The target is the ADD domain of rat DNA (cytosine-5)-methyltransferase 3-like, and the binder is a 121-residue nanobody. The site centers on an exposed strand of the target, with an acidic loop on one side and a hydrophobic patch and the end of a helix on the other.

Target sequence: EVNVNQRNIEDICLCCGSLQVYAQHPLFEGGICAPCKDKFLETLFLYDEDGHQSYCTICCSGHTLFICESPDCTRCYCFECVDILVGPGTSERINAMACWVCFLCLPFSRSGLLQRRKKWRHQLKAFHDREGA

Starting nanobody: QWQLVESGGGLVQAGGSLRLSCTASGFIFSIRTMGWYRQTAGNEREWVAWINSGGRTRYADSVKGRFTISRDNAKNTVYLQMNSLKPEDTAVYYCAAIGRIIDRGNRFGYWGQGTPVTVSS

Predicted structure:
Amino acid sequence: EVNVNQRNIEDICLCCGSLQVYAQHPLFEGGICAPCKDKFLETLFLYDEDGHQSYCTICCSGHTLFICESPDCTRCYCFECVDILVGPGTSERINAMACWVCFLCLPFSRSGLLQRRKKWRHQLKAFHDREGA
Amino acid sequence: QWQLVESGGGLVQAGGSLRLSCTASGFIFSIRTMGWYRQTAGNEREWVAWINSGGRTRYADSVKGRFTISRDNAKNTVYLQMNSLKPEDTAVYYCAAIGRIIDRGNRFGYWGQGTPVTVSS
Repeated sequence: EVNVNQRNIEDICLCCGSLQVYAQHPLFEGGICAPCKDKFLETLFLYDEDGHQSYCTICCSGHTLFICESPDCTRCYCFECVDILVGPGTSERINAMACWVCFLCLPFSRSGLLQRRKKWRHQLKAFHDREGA
Repeated sequence: QWQLVESGGGLVQAGGSLRLSCTASGFIFSIRTMGWYRQTAGNEREWVAWINSGGRTRYADSVKGRFTISRDNAKNTVYLQMNSLKPEDTAVYYCAAIGRIIDRGNRFGYWGQGTPVTVSS
């Protein structure tokens, strides 16, 4: 992937690394390309029988996922996204914790390269209303 | 080292009630979504209900209104209150807990041994 420290992260698809950015990712600073925007919208409300989302919150993909352990949070994150965007060894650190809460539930907004957008709930709703209709 | 132990199963007549219990050890119970499944011979396990760490519940359509899932975090125990039982509720009932790391084909990481329930006509 491209070295995001040498480029504006808003010019790179946060989901797949494409430089063909279509829009801003609604949850974290970074872009989202058109194919990943479609995937994001398709997976936004897909839940499994355990009440948690079926796909990674960041890349909208992944088969093996960490579950956020905050009450009433349904979000999941794949190993690749956390190791790439937060930093090498992050998945090992998460696996070793007694309790892990995700990057949207933490009291601080930055984890490595991930920067949570201000008012991300509002931004997500606006994104869905604009792109999904 | 983890363990889920179900109890409370048995033989009951149609229209009756049973309360199943499942006691957990070896993991942090209070942060885990807990579920109940059931299985008849020759069939796949069927989801019955779940309760998340925040206390929200969801039920399969076949049991909604008749079964209630609940939890007591102080006792590391999840319950399934089964009312208005029907012969089709006959099955082995399994307690399950979601793992921290999940696969889409294998979401619950902890399972009990099961407790049989027989509902006679």

Residues are numbered sequentially along each chain, not by an antibody scheme. In the starting model, the binder's CDR3 loop pairs its backbone with target Leu65 and Ile67, while CDR1 meets target Glu69 and CDR2 lies against the acidic loop around Asp50.

Every structure and effect described here is predicted, and none is measured. Each mutant is built on the best design so far, called the template, and compared with it.

## Mutant 1: R107N/F108Y

Here is the call for R107N/F108Y: predicted binding is sharply down. Binder Arg107 forms salt bridges with target Asp48 and Asp50 and hydrogen bonds to the backbone of His52 and Gln53, while binder Phe108 rests against Asp50.

The mutant cannot be placed reliably on the target. Asparagine has neither the charge nor the reach of arginine, so lost salt bridges are a likely cause, although this pair does not separate the two mutations.

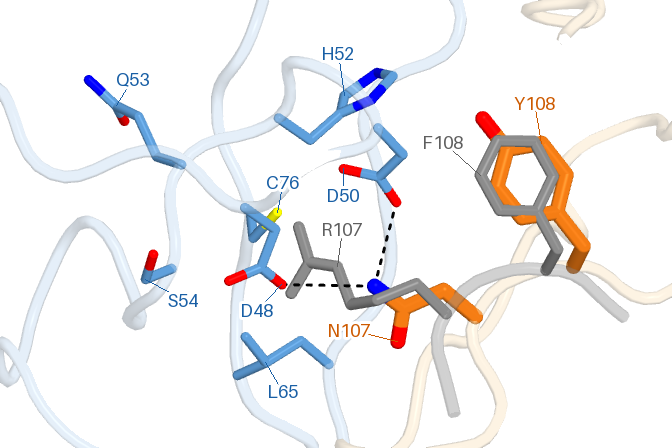
R107N/F108Y near target Asp48, Asp50, His52 and Gln53, with old side chains in gray, new ones in orange and target residues in blue. Throughout, dashed lines are the polar contacts of just the one model drawn; a bond that most other predictions lack is treated as absent in the text.

## Mutant 2: G99M

Predicted affinity after G99M probably stands below that of the template. Gly99 in CDR3 only grazes target Ile67, and the much longer methionine does no more. Binder Arg100 and Ile101 gain some packing, but Ile98 and Arg107 lose contacts with target His52, and Ile31 with target Glu69. The added bulk may be nudging the loop out of position.

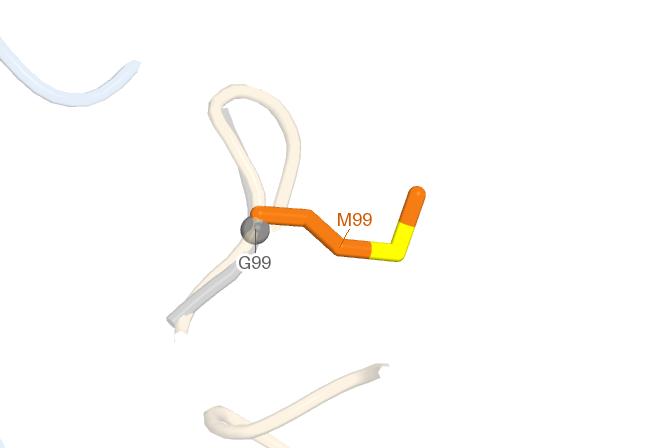
G99M in the binder, with no target residue near enough to draw.

## Mutant 3: I98E

When you put I98E into the binder, computed affinity for the target falls. Ile98 in CDR3 nestles among target Asp50, His52 and Ile67, and the glutamate version has no dependable binding geometry. A reasonable inference is that it gives up hydrophobic packing while bringing a negative charge up to an already acidic loop.

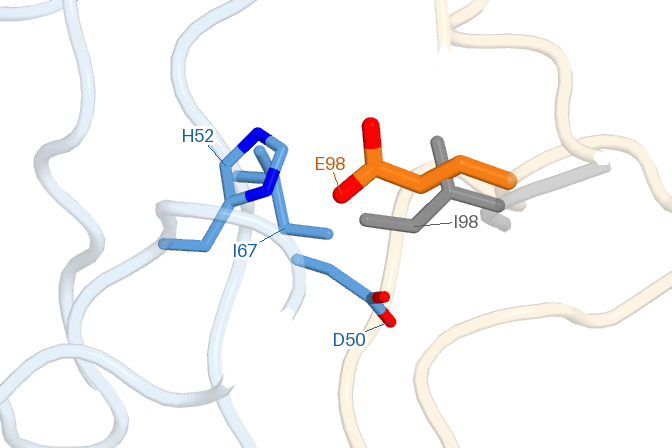
I98E with target Asp50, His52 and Ile67.

## Mutant 4: R104Y

The predicted consequence of R104Y is weakened binding. Arg104 in CDR3 lies along target Ser54, Tyr55 and His63 and hydrogen bonds to the backbone of Gly62, while its own backbone pairs with that of His63. With tyrosine, the modelled complex is too uncertain to read. A broad, rigid ring may fit here less easily than a flexible chain.

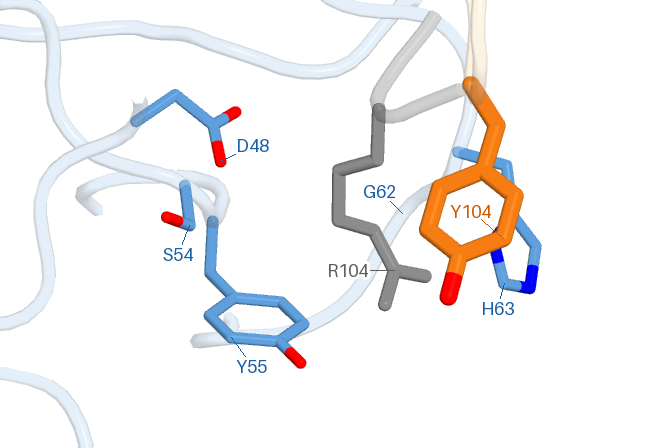
R104Y beside target Ser54, Tyr55, Gly62 and His63.

## Mutant 5: R104L

If R104L goes ahead, the template is expected to be roughly matched as a binder, so it stays in place. Leucine gives up the arginine's contacts and merely brushes target His63. Next door, binder Asp103 leaves His63 and trades its hydrogen bond to target Thr64 for packing. Arg104 therefore looks dispensable, which suggests that the trouble with tyrosine lies in the tyrosine itself.

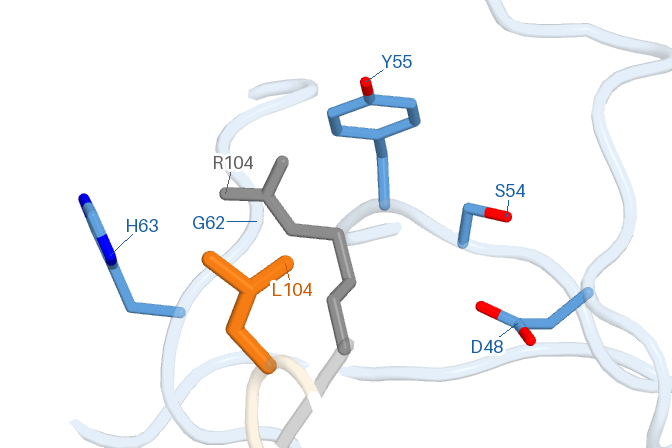
R104L beside target Ser54, Tyr55, Gly62 and His63.

## Mutant 6: G99S/D103T

Our calculations indicate that G99S/D103T favors complex formation with the target, and this mutant becomes the template. Ser99, like the glycine, only skims target Ile67. Thr103 still leans on target His63 but lacks the aspartate's hydrogen bond to Thr64, and binder Arg104 loses its backbone pairing with His63.

These contacts do not explain the gain. Threonine suits extended backbones and removes a negative charge facing an acidic site, and serine may stiffen the loop, but neither mutation can be credited alone.

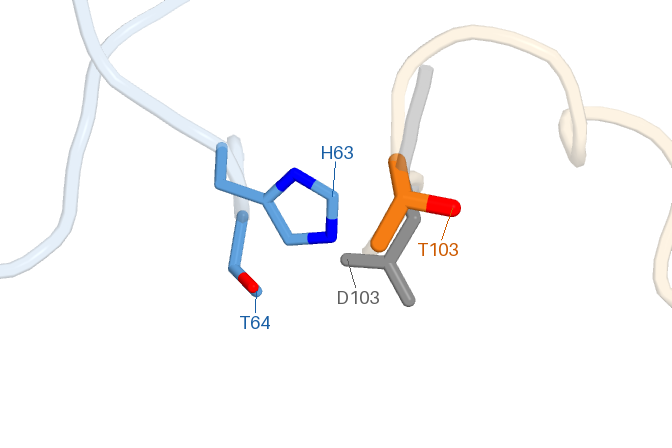
D103T with target His63 and Thr64.

## Mutant 7: R104D/F108Y

The call for R104D/F108Y is that predicted binding is about flat, and the template is unchanged. Asp104 exchanges the arginine's contacts with target Tyr55 and Gly62 for hydrogen bonds to His63, including backbone pairing. Tyr108 keeps the ring against target Asp50 and adds a hydrogen bond to the backbone of Glu49.

Elsewhere, binder Thr33, Trp47 and Arg56 gain contacts, while Arg100 loses those with target Phe66, Ile94 and Ala98. The gains and losses may simply cancel.

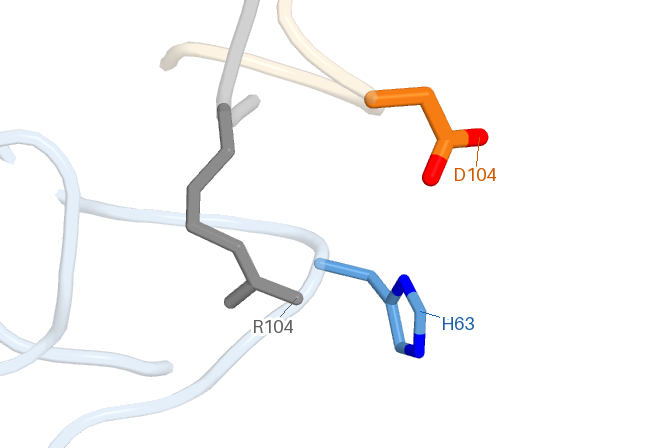
R104D next to target His63, with the old binder laid onto the new pose.

## Mutant 8: T103R/R104G

Modelled affinity after T103R/R104G stands far below that of the template. Binder Thr103 normally touches target His63, and Arg104 reaches Tyr55 and Gly62, but the mutant finds no convincing placement. Replacing a compact, branched residue with a long one, right beside a new glycine, could loosen this stretch of CDR3.

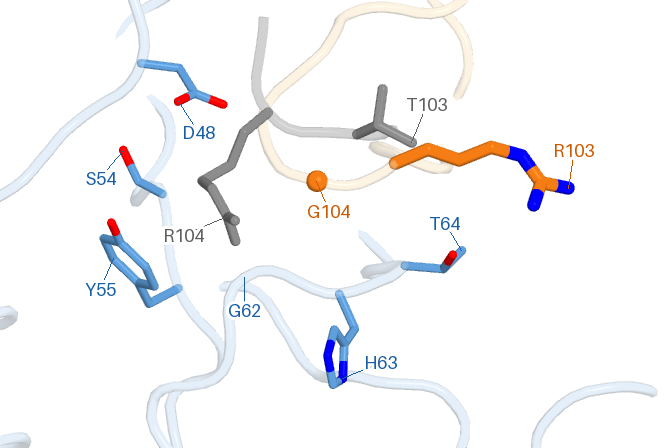
T103R/R104G near target Tyr55, Gly62, His63 and Thr64.

## Mutant 9: W50F/R107Y

When you put W50F/R107Y into the binder, predicted affinity falls steeply. Both positions face the target's acidic loop: Trp50 in CDR2 covers Asp50 and Gly51 and hydrogen bonds to the Glu49 backbone, while Arg107 bridges Asp48 and Asp50.

No trustworthy complex emerges. Phenylalanine lacks tryptophan's hydrogen bond donor and tyrosine lacks arginine's charge, so either could contribute, though this is the second large loss involving Arg107.

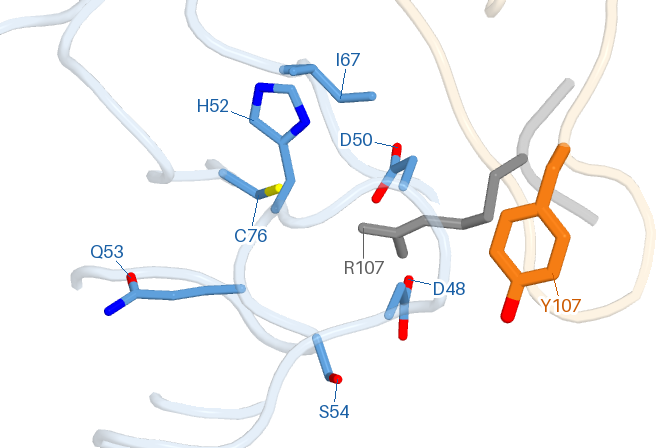
R107Y near target Asp48, Asp50, His52 and Gln53.

## Mutant 10: G54W/I101N

The computed consequence of G54W/I101N is greatly weakened binding. Gly54 in CDR2 sits just within reach of target Pro71, and Ile101 in CDR3 presses against target Phe66 and Phe79. The mutant's contacts cannot be assigned with confidence. Polar asparagine is probably a poor partner for these aromatic rings, and tryptophan may also crowd CDR2.

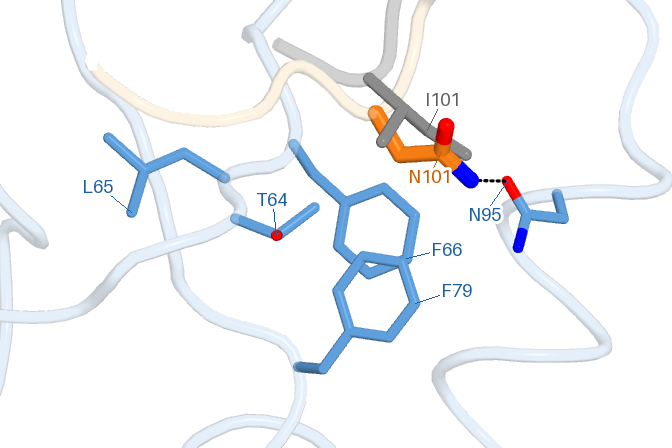
I101N with target Phe66, Phe79 and Asn95.

## Mutant 11: R104H/F108Y

If R104H/F108Y goes ahead, the template is predicted to be outperformed, so both mutations are carried forward. His104 drops the arginine's hydrogen bond to target Gly62 and touches Tyr55 and His63 only lightly. Tyr108 again keeps its ring on target Asp50 and adds the bond to the Glu49 backbone, while binder Thr33 and Trp47 settle against that same loop.

This design differs from mutant 7 only at position 104, so histidine appears to suit it better than aspartate. Perhaps it helps to avoid a negative charge, or to leave the contacts of binder Arg100 intact. The share due to Tyr108 is not isolated.

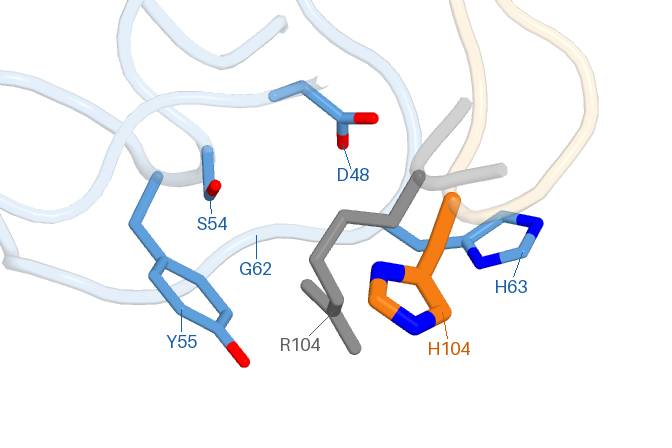
R104H beside target Tyr55, Gly62 and His63.

## Mutant 12: T103N

Our calculations indicate that T103N disfavors complex formation. Asparagine rests on target His63 just as threonine does. Farther off, binder Trp47 gains a hydrogen bond to the target's Glu49 backbone, and binder Thr33 slips off Asp50. The local contacts offer no explanation, but threonine's preference for strand geometry might.

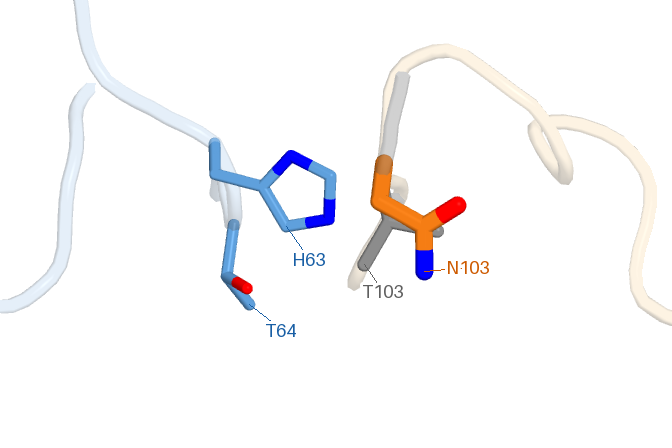
T103N with target His63 and Thr64.

## Mutant 13: H104G

Here is the call for H104G: predicted binding is down. Glycine gives up the histidine's light side-chain contacts and pairs its backbone with target His63. Binder Trp50 and Arg56 gain polar contacts, but Thr33 loses a hydrogen bond to target His52, and Trp47 its packing against target Glu49. Both mutants with Gly104 fare poorly, consistent with a cost for extra flexibility.

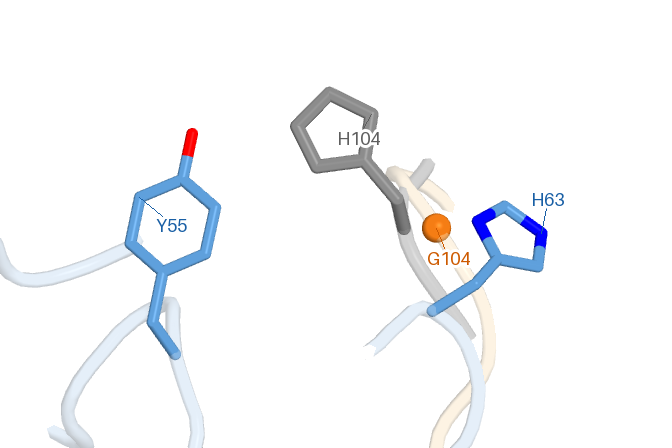
H104G beside target Tyr55 and His63.

## Mutant 14: R58G

Predicted affinity after R58G stands far above that of the template, and this mutant takes its place. Neither arginine nor glycine at this CDR2 position keeps any lasting contact with the target. Binder Trp47 gains a hydrogen bond to the backbone of target Glu49, and Arg107 loses packing against target Asp50 while keeping the salt bridge.

Such small shifts do not account for so large a gain. The effect may be indirect, with the missing side chain giving nearby binder residues room to settle.

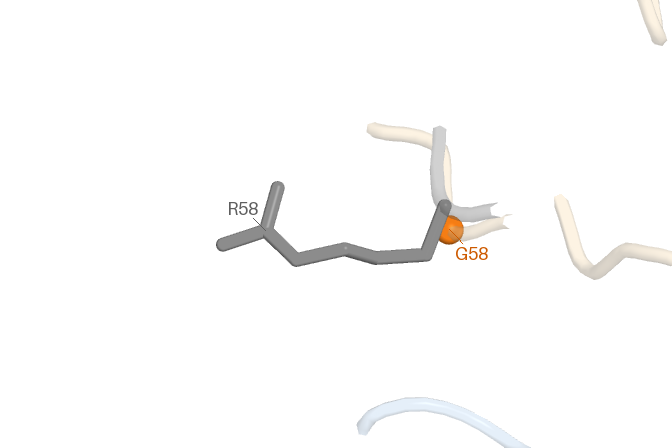
R58G in the binder, with no target residue near enough to draw.

## Mutant 15: G54D/I101S

When you put G54D/I101S into the binder, expected affinity drops a long way. Binder Gly54 hardly meets target Pro71, whereas Ile101 sits against Phe66, Phe79 and Asn95. The mutant has no well-defined bound arrangement. As in mutant 10, a polar residue on the aromatic patch is the natural suspect, but both mutants also replace Gly54, so the blame cannot be divided.

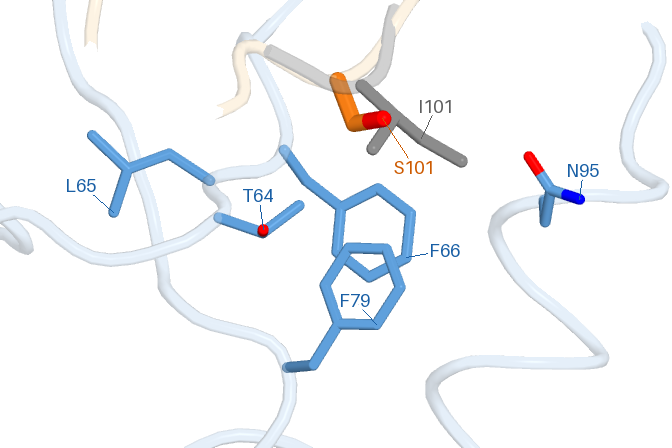
I101S with target Phe66, Phe79 and Asn95.

## Mutant 16: I101Y/I102M

The modelled consequence of I101Y/I102M is much weaker binding. Tyr101 keeps the isoleucine's partners and adds target Thr64. Met102 retains the backbone bond and packing with target Leu65 but loses Ile67.

Some contacts appear elsewhere, yet CDR1 loosens: binder Ile31 and Arg32 let go of target Glu69, and Thr33 of target His52. Replacing the compact isoleucines may shift how the whole nanobody sits.

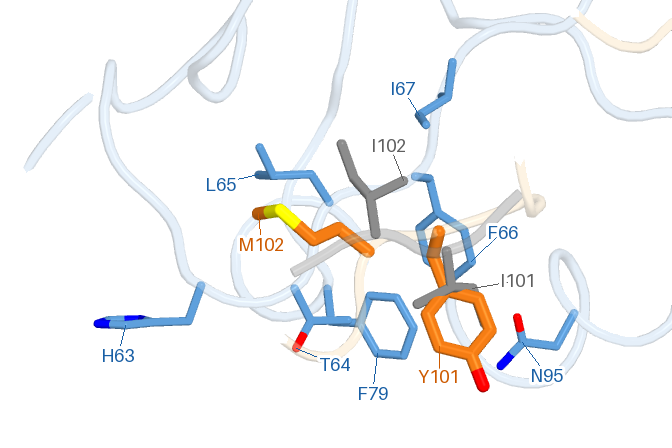
I101Y/I102M along target Thr64, Leu65, Phe66 and Ile67, with Phe79 and Asn95.

## Mutant 17: S53H

If S53H goes ahead, the template is predicted to remain the better binder. Ser53 in CDR2 only skirts target Glu69, Ser70 and Pro71, whereas histidine lies against them and hydrogen bonds to the backbone of Glu69 and Ser70. Binder Arg107 regains packing on target Asp50, but Trp47 loses its bond to target Glu49. The richer contacts do not explain the decline; burying a polar ring may cost more than its bonds return.

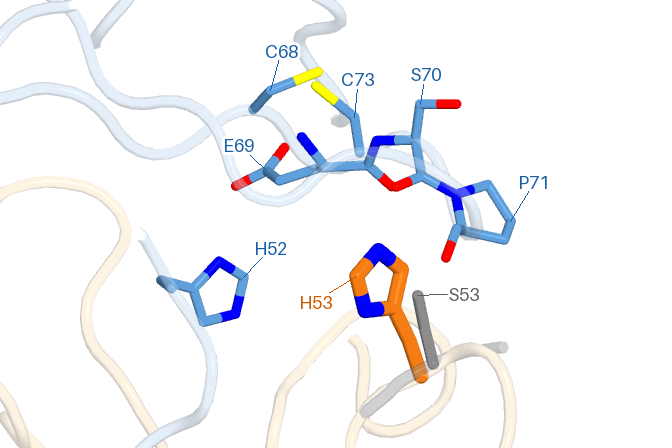
S53H near target Glu69, Ser70 and Pro71.

## What the predictions favor

The best design is mutant 14, which carries R58G/G99S/D103T/R104H/F108Y. It is predicted to bind far better than the starting nanobody, with a confidently modelled interface.

Final nanobody: QWQLVESGGGLVQAGGSLRLSCTASGFIFSIRTMGWYRQTAGNEREWVAWINSGGRTGYADSVKGRFTISRDNAKNTVYLQMNSLKPEDTAVYYCAAISRIITHGNRYGYWGQGTPVTVSS

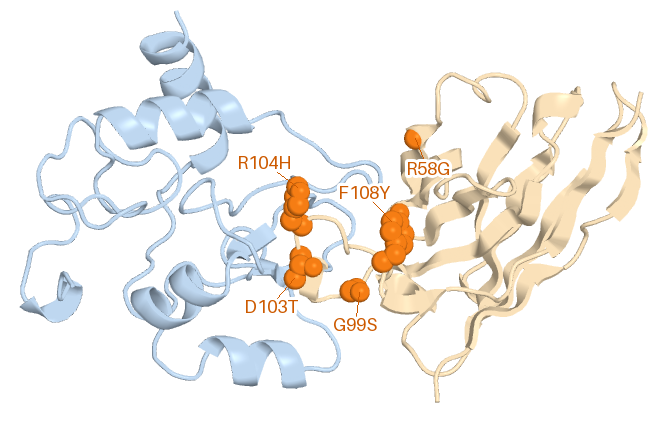
The final complex, with the target in pale blue, the binder in pale orange and side chains that differ from the start as orange spheres.

The predictions favor a CDR3 that pairs with the target's exposed strand and covers it with compact hydrophobic side chains: Ile98 and Ile102 against target Ile67, and Ile101 against target Phe66 and Phe79. Arginines flank this core. Binder Arg107 engages target Asp48 and Asp50, while Arg100, never mutated here, links target Glu69 with the backbone around Ile94 to Ala98. Binder Ile31 and Arg32 also hold Glu69, and Thr33, Trp47, Trp50 and Tyr108 line the acidic loop.

Around that core, the favored binder has glycine at 58, a small residue at 53 and 99, threonine at 103 and histidine at 104. The predictions argue against a negative charge at 98 and against glycine or tyrosine at 104. On the evidence of paired mutations, they also discourage replacing Arg107, Ile101 or Gly54. Extra contacts alone are a poor guide at this site, where a large predicted gain comes from removing a side chain with no steady hold on the target.